# Editing a nanobody against the lipoprotein carrier LolA

Target, outer membrane lipoprotein carrier protein LolA from Methylophaga sp.: MMSFANFFHSVLSTISFVRPKKLIILFMLIPALSHADEWNIKQLMTALAQVQTRHALFIERKSIALLTVPVESSGELIYTAPNHLVKRTLKPKRESMVLDEDTLNIELSTQQNLPIGGKQTSKKNYQLQLQDYPEIAVFIDSIRGTLAGDLPALQKNYQLSLIGNIDDWTLSLNPTNEKMQALVKNIDISGEHNAIHRIEINQTDGDSSLMLIEQKLTP

Starting binder, a nanobody (VHH): QVQLVESGGGPVEAGGSLRLSCAASGRTSFIRALAWFRQAPGKEREFLSVLKLKTNSTSIADSVKGRFTMSRDPAKITVYLQMNGLKPEDTAVYYCAASYTGAGSLLLSLSGYYDWGQGTQVTVSS

The predicted pose of the binder on its target:
């Protein structure tokens, strides 16, 4: 039987998606920097910092440069300020990732049909320290810094740019040093006011991921 | 996964009209905008029009302004491209595309769109 360690390493190594889009855009810097009418980076980060909890559904689409079809998953996201994040993947396979400060706890679940009928669920647990996994830590820290509205933390490694308005904004994180540029091509985050509904991560190796996020409505 | 299915293409005589439709299905709740693009033989894919689903506002490329109009079915995630006064230069494959951002400058470029239909052929004879 193949070990879940192999599945786990596959999941960790596949933060990737590159669509071969020929980007023919002249990015025009629109003079949208007027404080009277515009939604600026400081205002965005302040609004994000006010959010204590987030509970959302997600769809994630990962593109690995060697694959012709993206890998898709879906589940739930739970954020509790400032450093607690839960990603509970429900499809195609159940996986729970709990990030508390710098400790990542991963639980993998698998169901299999028994030869005589019925089902068996097996669970495997792993605990990782982020400092031992710099390729993962980079992306987690970028997402946490954004969710927490932590402008100084993001500016350590990124030049930020913002387009759009309060109702439809996109924040771009562009790495400013060689260490980060070796891993991250760019990260784009979109939302409205303090709600995030899209995160796109483009890696330097050509892999990418797109996460679509929808706030969970409570009855 | 979002699926986009275009229909309504075909042959048409110069000066004629066609109405294209694009039906979105699957996980459509994440879609922020739907757009029309076209690609003539040997040319790059060209932006034509976009509709933002939250506001129903539309933008249309200058090259087709006054001849093409984009609209939406109010009851479902279906958008239309009404094409009037068709010319042989309008001969192309017409694509529907979905965006997950509402930021206007991204909606004008290919990089703002992540799901595409297979396209519908429009052929305008002289």
């Amino acid at each position: 039987m193949m070990s879940f360690a192999n599945f786990f390493h596959s999941v960790l190594s596949t933060i990737s998606f590159v669509r071969p889009k020929k980007l023919i855009i002249l990015f025009m810097l629109i003079p949208a920097l007027s404080h009277a009418d515009e939604w600026n980076i400081k205002q965005l980060m302040t609004a994000l910092a006010q959010v204590q909890t987030r509970h959302a559904l997600f769809i994630e689409r990962k593109s690995i440069a060697l694959l012709t079809v993206p890998v898709e998953s879906s589940g739930e996201l739970i954020y509790t300020a400032p450093n607690h994040l839960v990603k509970r993947t429900l499809k195609p396979k159940r996986e729970s990732m709990v990030l508390d400060e710098d400790t990542l706890n991963i639980e993998l679940s698998t169901q299999q049909n028994l030869p005589i009928g019925g089902k068996q669920t097996s669970k495997k647990n792993y605990q990782l320290q982020l400092q031992d996994y710099p390729e993962i830590a980079v992306f987690i820290d970028s997402i946490r810094g954004t969710l927490a509205g932590d402008l100084p933390a993001l500016q350590k490694n990124y030049q930020l740019s913002l387009i759009g308005n309060i109702d439809d904004w996109t924040l771009s994180l562009n790495p400013t040093n060689e260490k980060m540029q070796a891993l991250v091509k760019n990260i784009d985050i979109s939302g409205e006011h303090n709600a995030i509904h899209r995160i796109e991560i483009n890696q330097t190796d050509g892999d990418s991921s797109l996460m679509l996020i929808e706030q969970k409505l409570t009855p | 996964q979002v699926q986009l299915v275009e229909s309504g293409g075909g042959p048409v005589e110069a000066g004629g009209s066609l109405r294209l439709s694009c039906a979105a299905s699957g996980r459509t709740s994440f879609i922020r905008a739907l757009a029309w693009f076209r690609q003539a033989p040997g040319k790059e894919r060209e932006f034509l029009s976009v509709l933002k689903l939250k506001t129903n506002s539309t933008s249309i490329a200058d090259s087709v302004k006054g001849r093409f109009t984009m609209s939406r079915d109010p009851a479902k995630i279906t958008v239309y491209l009404q094409m009037n006064g068709l010319k042989p230069e309008d001969t192309a494959v017409y694509y529907c595309a979905a965006s997950y951002t509402g930021a206007g400058s991204l909606l004008l470029s290919l990089s703002g769109y992540y799901d595409w239909g297979q396209g519908t052929q429009v052929t305008v004879s002289s």

The site lies mostly on the target's strands. It offers nonpolar side chains (I59, I163, L210, L212) among polar and charged ones (R61, T170, E192, H197, R198, E200, E214), along with the acidic loop residues D167 and D168.

All structures and outcomes here are predicted by a model, and none is measured. Residues are numbered sequentially along each chain, without an antibody scheme. Each mutant is made from the parent sequence, meaning the best binder so far.

## 1. L106→M

Problem: If L106→M in CDR3 is the only difference from the parent sequence, does binding remain the same?

Solution: Yes, it is predicted to stay about the same. Methionine rests against target I163 and T170 as leucine does, so either nonpolar side chain seems to serve. The parent sequence keeps L106.

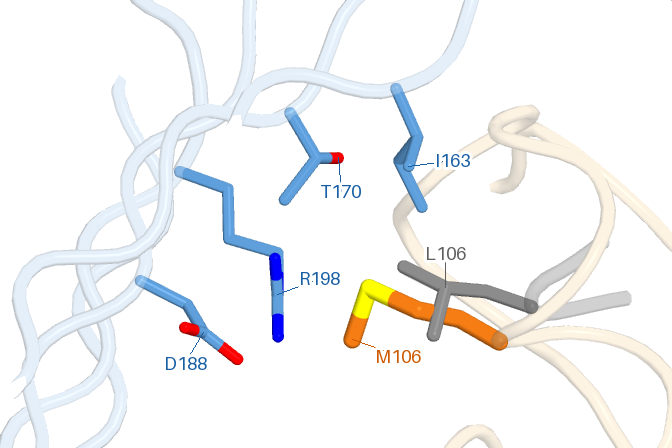
L106→M near target I163 and T170, with the old side chain gray, the new one orange and target residues blue. Dashes in these pictures mark polar contacts in a single prediction; the discussion ignores those that don't recur across predictions.

## 2. Y100→L and S111→M

Problem: Is binding diminished in the mutant with Y100→L and S111→M, both in CDR3?

Solution: Yes, predicted binding is greatly diminished. Binder Y100 lies against target L210 and L212 and makes a backbone hydrogen bond to H197, while binder S111 has no lasting contact. The mutant cannot be placed reliably. Losing the broad ring is a plausible cause, but neither edit is tested alone.

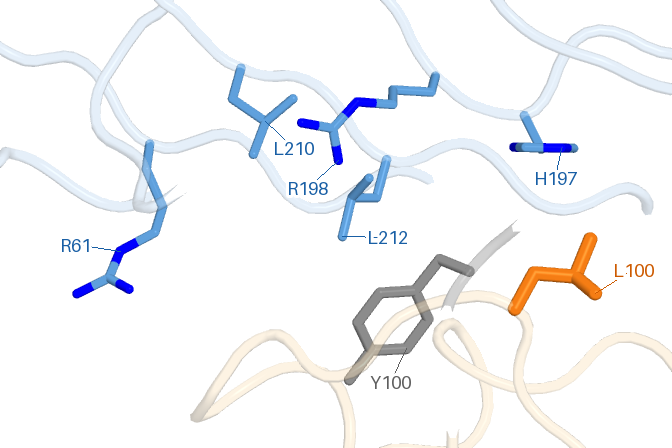
Y100→L beside target H197, L210 and L212.

## 3. S105→R and D115→E

Problem: What do S105→R and D115→E in CDR3 do to the interaction with the target?

Solution: They are predicted to tighten it. Binder S105 only grazes target F27 and I163, whereas arginine settles against I163, perhaps using its hydrocarbon stem. Binder E115 preserves the salt bridge to target R61 with a longer reach. Either edit could be responsible, and both enter the parent sequence.

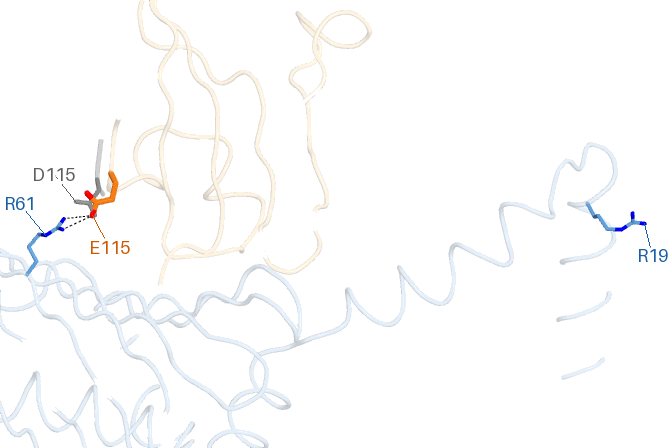
D115→E with target R19 and R61.

## 4. K54→N and R105→Y

Problem: Is the mutant with K54→N in CDR2 and R105→Y in CDR3 predicted to be the better binder?

Solution: No, it is predicted to be far worse, and its position on the target is uncertain. Binder K54 forms salt bridges with target D167 and E192, which neutral asparagine cannot do. That loss may matter, as may replacing the arginine that leans on target I163.

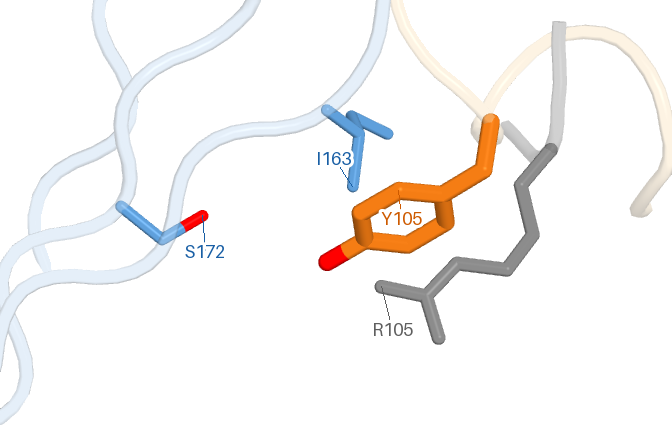
R105→Y laid onto the parent's pose, near target I163 and S172.

## 5. T101→L

Problem: Is T101→L in CDR3 worth making?

Solution: Probably not; binding is predicted to fall sharply. Binder T101 hydrogen-bonds to target T170, and with leucine no dependable complex emerges. Leucine lacks the hydroxyl and adds bulk, and either change could spoil this polar contact.

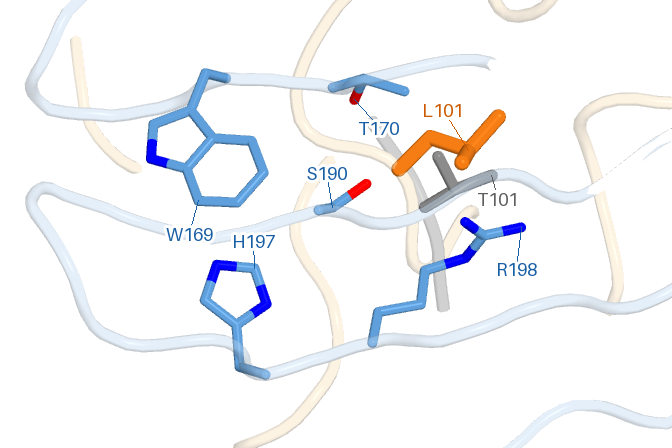
T101→L among target W169, T170, S190 and R198.

## 6. S29→T and R105→L

Problem: Does the mutant with S29→T in CDR1 and R105→L in CDR3 bind less well than the parent sequence?

Solution: Yes, it is expected to bind far less well, with no clear docking position. In the parent, binder S29 just brushes target E214 and binder R105 lies on target I163. These modest contacts do not explain so large a loss or show which edit causes it.

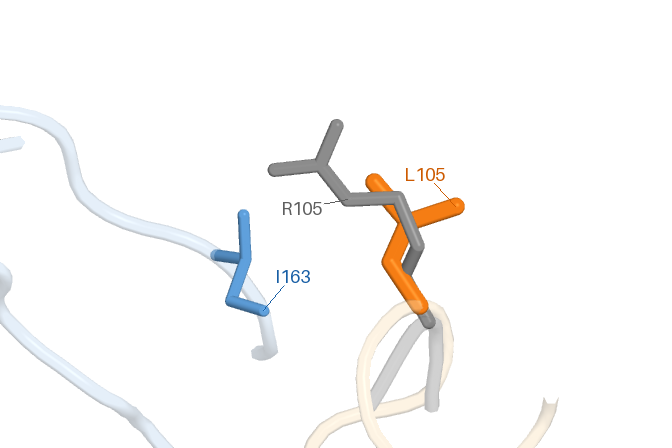
R105→L next to target I163.

## 7. R27→I and T101→Y

Problem: If R27→I in CDR1 and T101→Y in CDR3 are the only differences, does binding remain the same?

Solution: No, predicted binding decreases greatly. Binder R27 rests on target I59 and binder T101 hydrogen-bonds to target T170; the mutant's contacts are too uncertain to read. Given mutant 5, tyrosine may be too large for position 101 despite its hydroxyl, though R27→I could contribute.

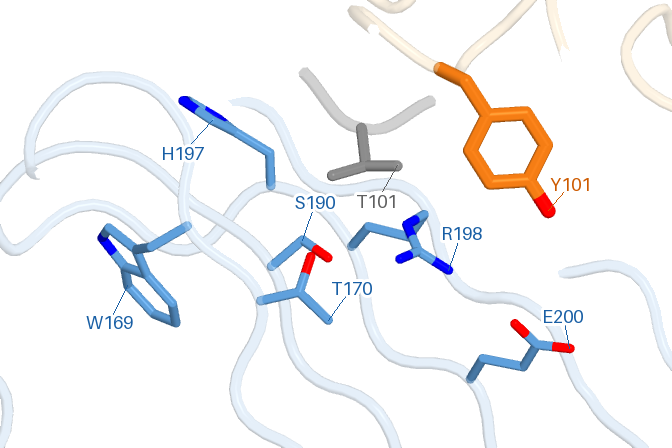
T101→Y among target T170, S190, H197 and R198.

## 8. L106→I and Y114→H

Problem: Is binding diminished by L106→I and Y114→H in CDR3?

Solution: No, it is predicted to be enhanced. Isoleucine keeps the contact with target I163 but loses T170. Histidine retains tyrosine's hydrogen bond to target E200 and its packing against E200 and L210, while giving up the bond to R198. A compact polar ring may suit the acidic neighbour, but the contacts reveal no clear source for the gain. Both edits are carried forward.

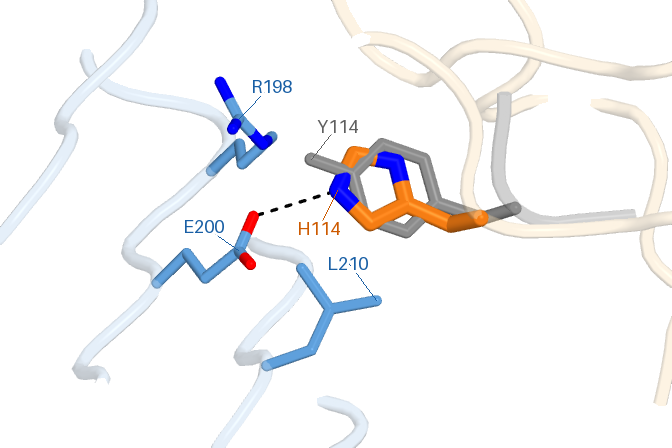
Y114→H beside target R198, E200 and L210.

## 9. F30→L

Problem: What does F30→L in CDR1 do to the interaction?

Solution: It greatly loosens the modelled interaction. Binder F30 spreads across target I59, L212, I213 and E214, whereas the leucine mutant finds no convincing fit. Nonpolar character alone appears insufficient; this patch probably needs the flat ring.

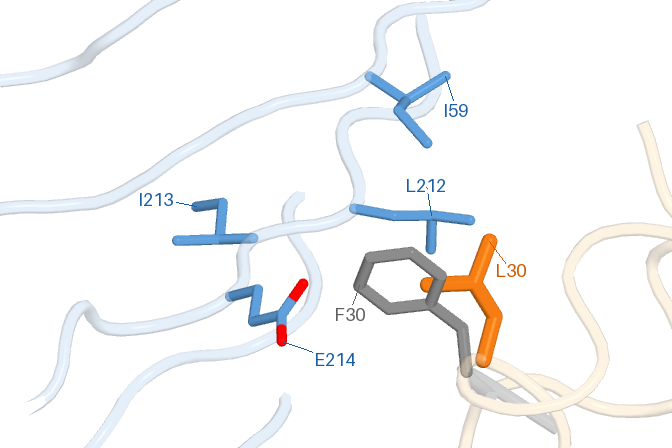
F30→L laid onto the parent's pose, with target I59, L212, I213 and E214.

## 10. Y100→M and R105→S

Problem: Is the mutant with Y100→M and R105→S in CDR3 predicted to be the better binder?

Solution: No, it is predicted to be much worse and has no well-defined bound position. Methionine removes the ring that covers target L210 and L212. Binder R105 now only skims target I163, and the starting design docks with serine there, so suspicion falls on Y100→M, without proof.

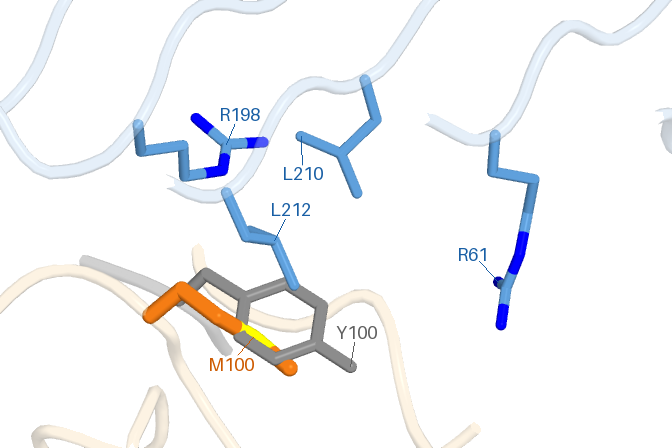
Y100→M near target R61, R198, L210 and L212.

## 11. T101→S and A103→S

Problem: Are T101→S and A103→S in CDR3 worth making?

Solution: Probably not; binding is predicted to fall. Binder S101 keeps the hydrogen bond to target T170. Binder S103 trades alanine's packing against target I163 for contact with W169, and hydrogen-bonds to T170 and the backbone of D168, W169 and T170. New hydrogen bonds may fail to repay the cost of stripping water from polar groups.

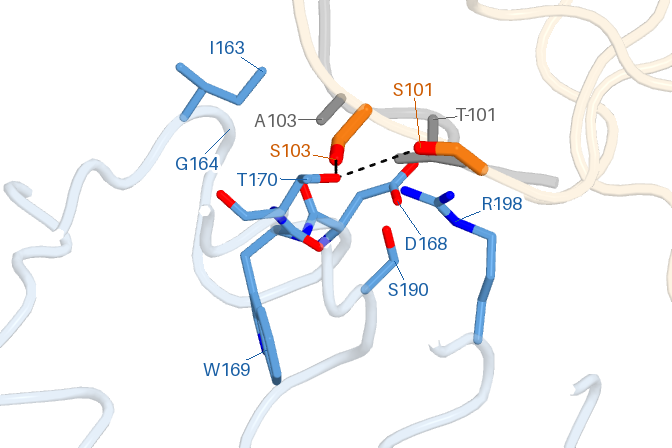
T101→S and A103→S with target I163, D168, W169 and T170.

## 12. F30→W and R105→P

Problem: Does the mutant with F30→W in CDR1 and R105→P in CDR3 bind less well than the parent sequence?

Solution: Yes, far less well by prediction. Tryptophan still covers target I59, L212, I213 and E214 and adds a hydrogen bond to the I213 backbone. Proline sits against target I163, which arginine hardly reaches. The contacts do not explain the loss; crowding by the larger ring or loop strain from proline is possible.

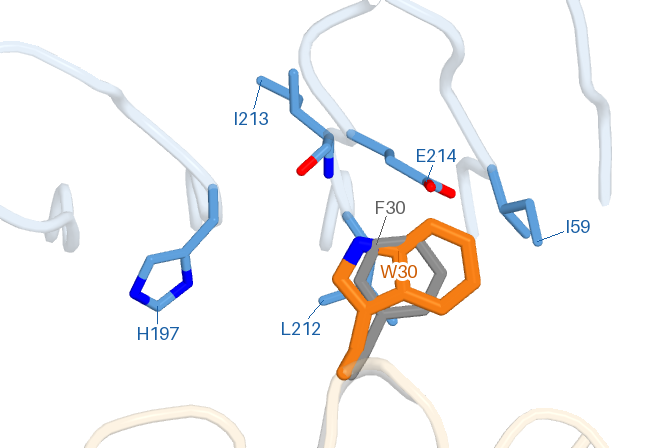
F30→W with target I59, L212, I213 and E214.

## 13. G112→Q

Problem: If G112→Q in CDR3 is the only difference, does binding remain the same?

Solution: No, it is predicted to increase. Neither residue touches the target consistently, so contacts offer no explanation. Glycine is unusually flexible, and replacing it might steady the loop in its bound shape. Q112 joins the parent sequence.

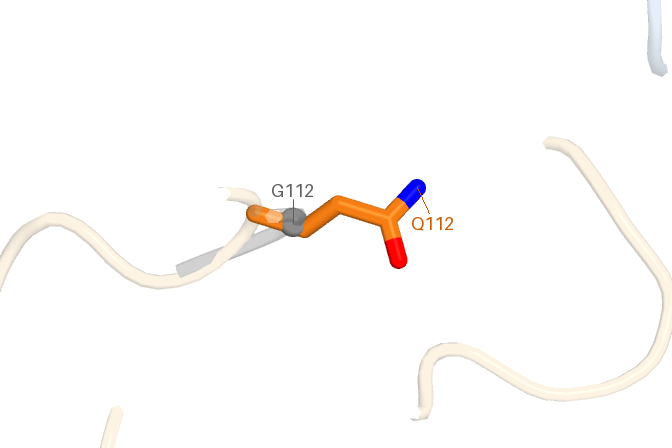
G112→Q, with no target residue close enough to be drawn.

## 14. R32→L

Problem: Is binding diminished by R32→L in CDR1?

Solution: Yes, computed binding is severely diminished, leaving no trustworthy arrangement of the complex. Binder R32 forms a salt bridge with target E192 and lies against H197. Leucine has neither the charge nor the reach, which likely accounts for the loss.

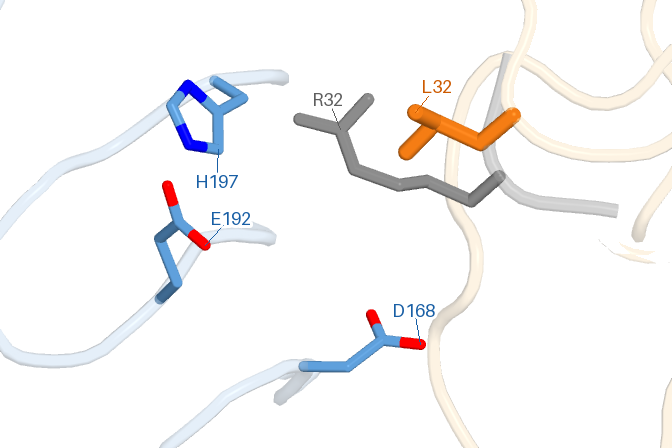
R32→L near target D168, E192 and H197.

## 15. T101→S and A103→S

Problem: What do T101→S and A103→S do to the interaction now that the parent sequence carries Q112?

Solution: Nothing notable; the predicted interaction holds. Binder S101 again hydrogen-bonds to target T170. Where binder A103 touches target I163 and W169, serine keeps I163 and hydrogen-bonds to T170 and the backbone of D168 and T170. Retaining target I163 may be why the pair does less harm than in mutant 11. The edits are not kept.

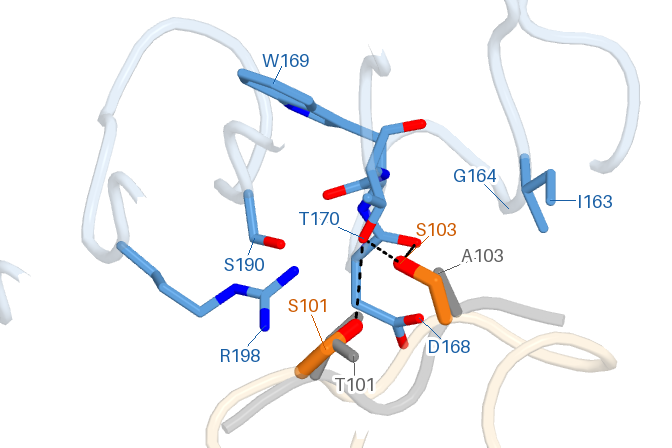
T101→S and A103→S beside target I163, D168, W169 and T170.

## 16. F30→I

Problem: Is the mutant with F30→I in CDR1 predicted to be the better binder?

Solution: No, it is predicted to be far worse. In this parent, binder F30 covers target L212, I213 and E214, while the mutant cannot be docked with any certainty. As with leucine, a smaller branched side chain seems unable to stand in for the ring.

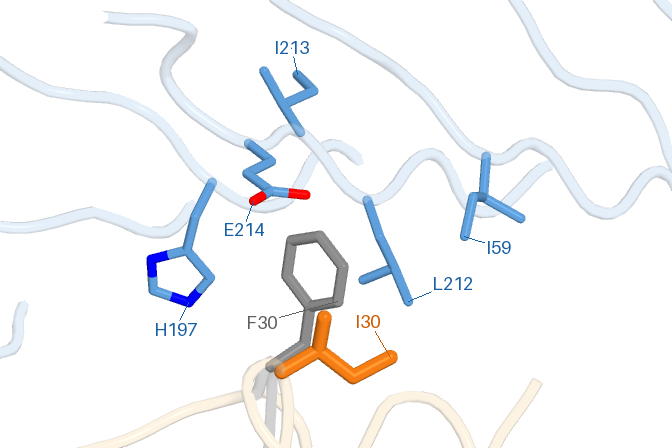
F30→I laid onto the parent's pose, with target I59, L212, I213 and E214.

## 17. F30→N and Y100→T

Problem: Are F30→N in CDR1 and Y100→T in CDR3 worth making?

Solution: Probably not; a steep fall in binding is predicted, and the mutant's placement is unresolved. The parent's rings together cover target L210, L212, I213 and E214. Small polar replacements would presumably leave much of that strand bare, though their effects cannot be separated.

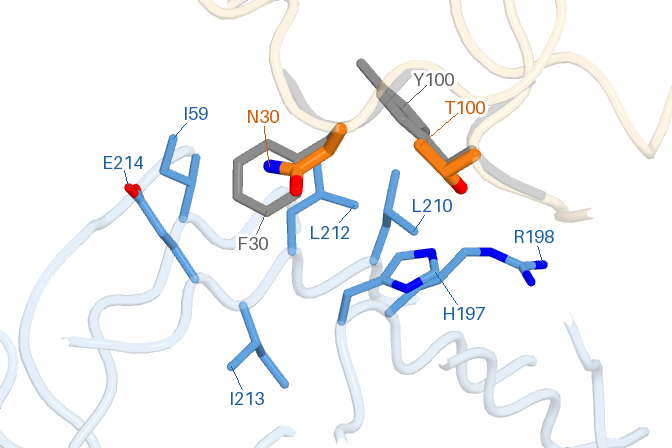
F30→N and Y100→T laid onto the parent's pose, with target L210, L212, I213 and E214.

## The resulting design

The best design is mutant 13, which carries S105→R, L106→I, G112→Q, Y114→H and D115→E, all in CDR3. It is predicted to bind far better than the start, with moderate confidence in the modelled interface.

Final sequence: QVQLVESGGGPVEAGGSLRLSCAASGRTSFIRALAWFRQAPGKEREFLSVLKLKTNSTSIADSVKGRFTMSRDPAKITVYLQMNGLKPEDTAVYYCAASYTGAGRILLSLSQYHEWGQGTQVTVSS

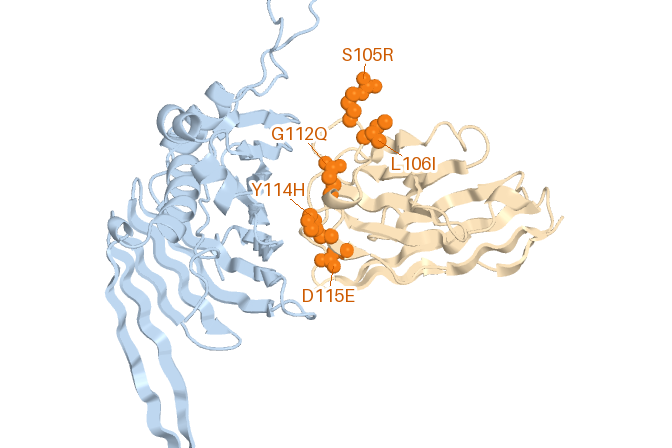
The final complex, with the target pale blue, the binder pale orange and side chains that differ from the start as orange spheres.

## What this target wants from a binder

The predictions favor aromatic cover for the target strand around L210 and L212. Binder position 30 does best as phenylalanine, since leucine or isoleucine alone is very costly. Binder Y100 also seems important, although it is only ever replaced alongside another edit.

They also favor complementary charges. Binder R32 and K54 both pair with target E192, with the cleaner evidence for R32, and binder E115 pairs with target R61. Binder position 101 appears to need a small hydroxyl side chain for target T170, while binder A103 fits against target I163 and W169.

Among the gains, only binder Q112 is isolated, and it has no steady target contact. Binder R105 with E115, and I106 with H114, are supported as pairs. In the final complex, H114 hydrogen-bonds to target E200, while binder R105 and I106 are no longer among the main contacts.

The predictions argue against removing the rings at binder positions 30 and 100, neutralizing the charges that face target E192, or adding bulk at binder position 101. Extra hydrogen bonds alone are a poor guide, since the mutants that add them at binder positions 30 and 103 show no predicted gain.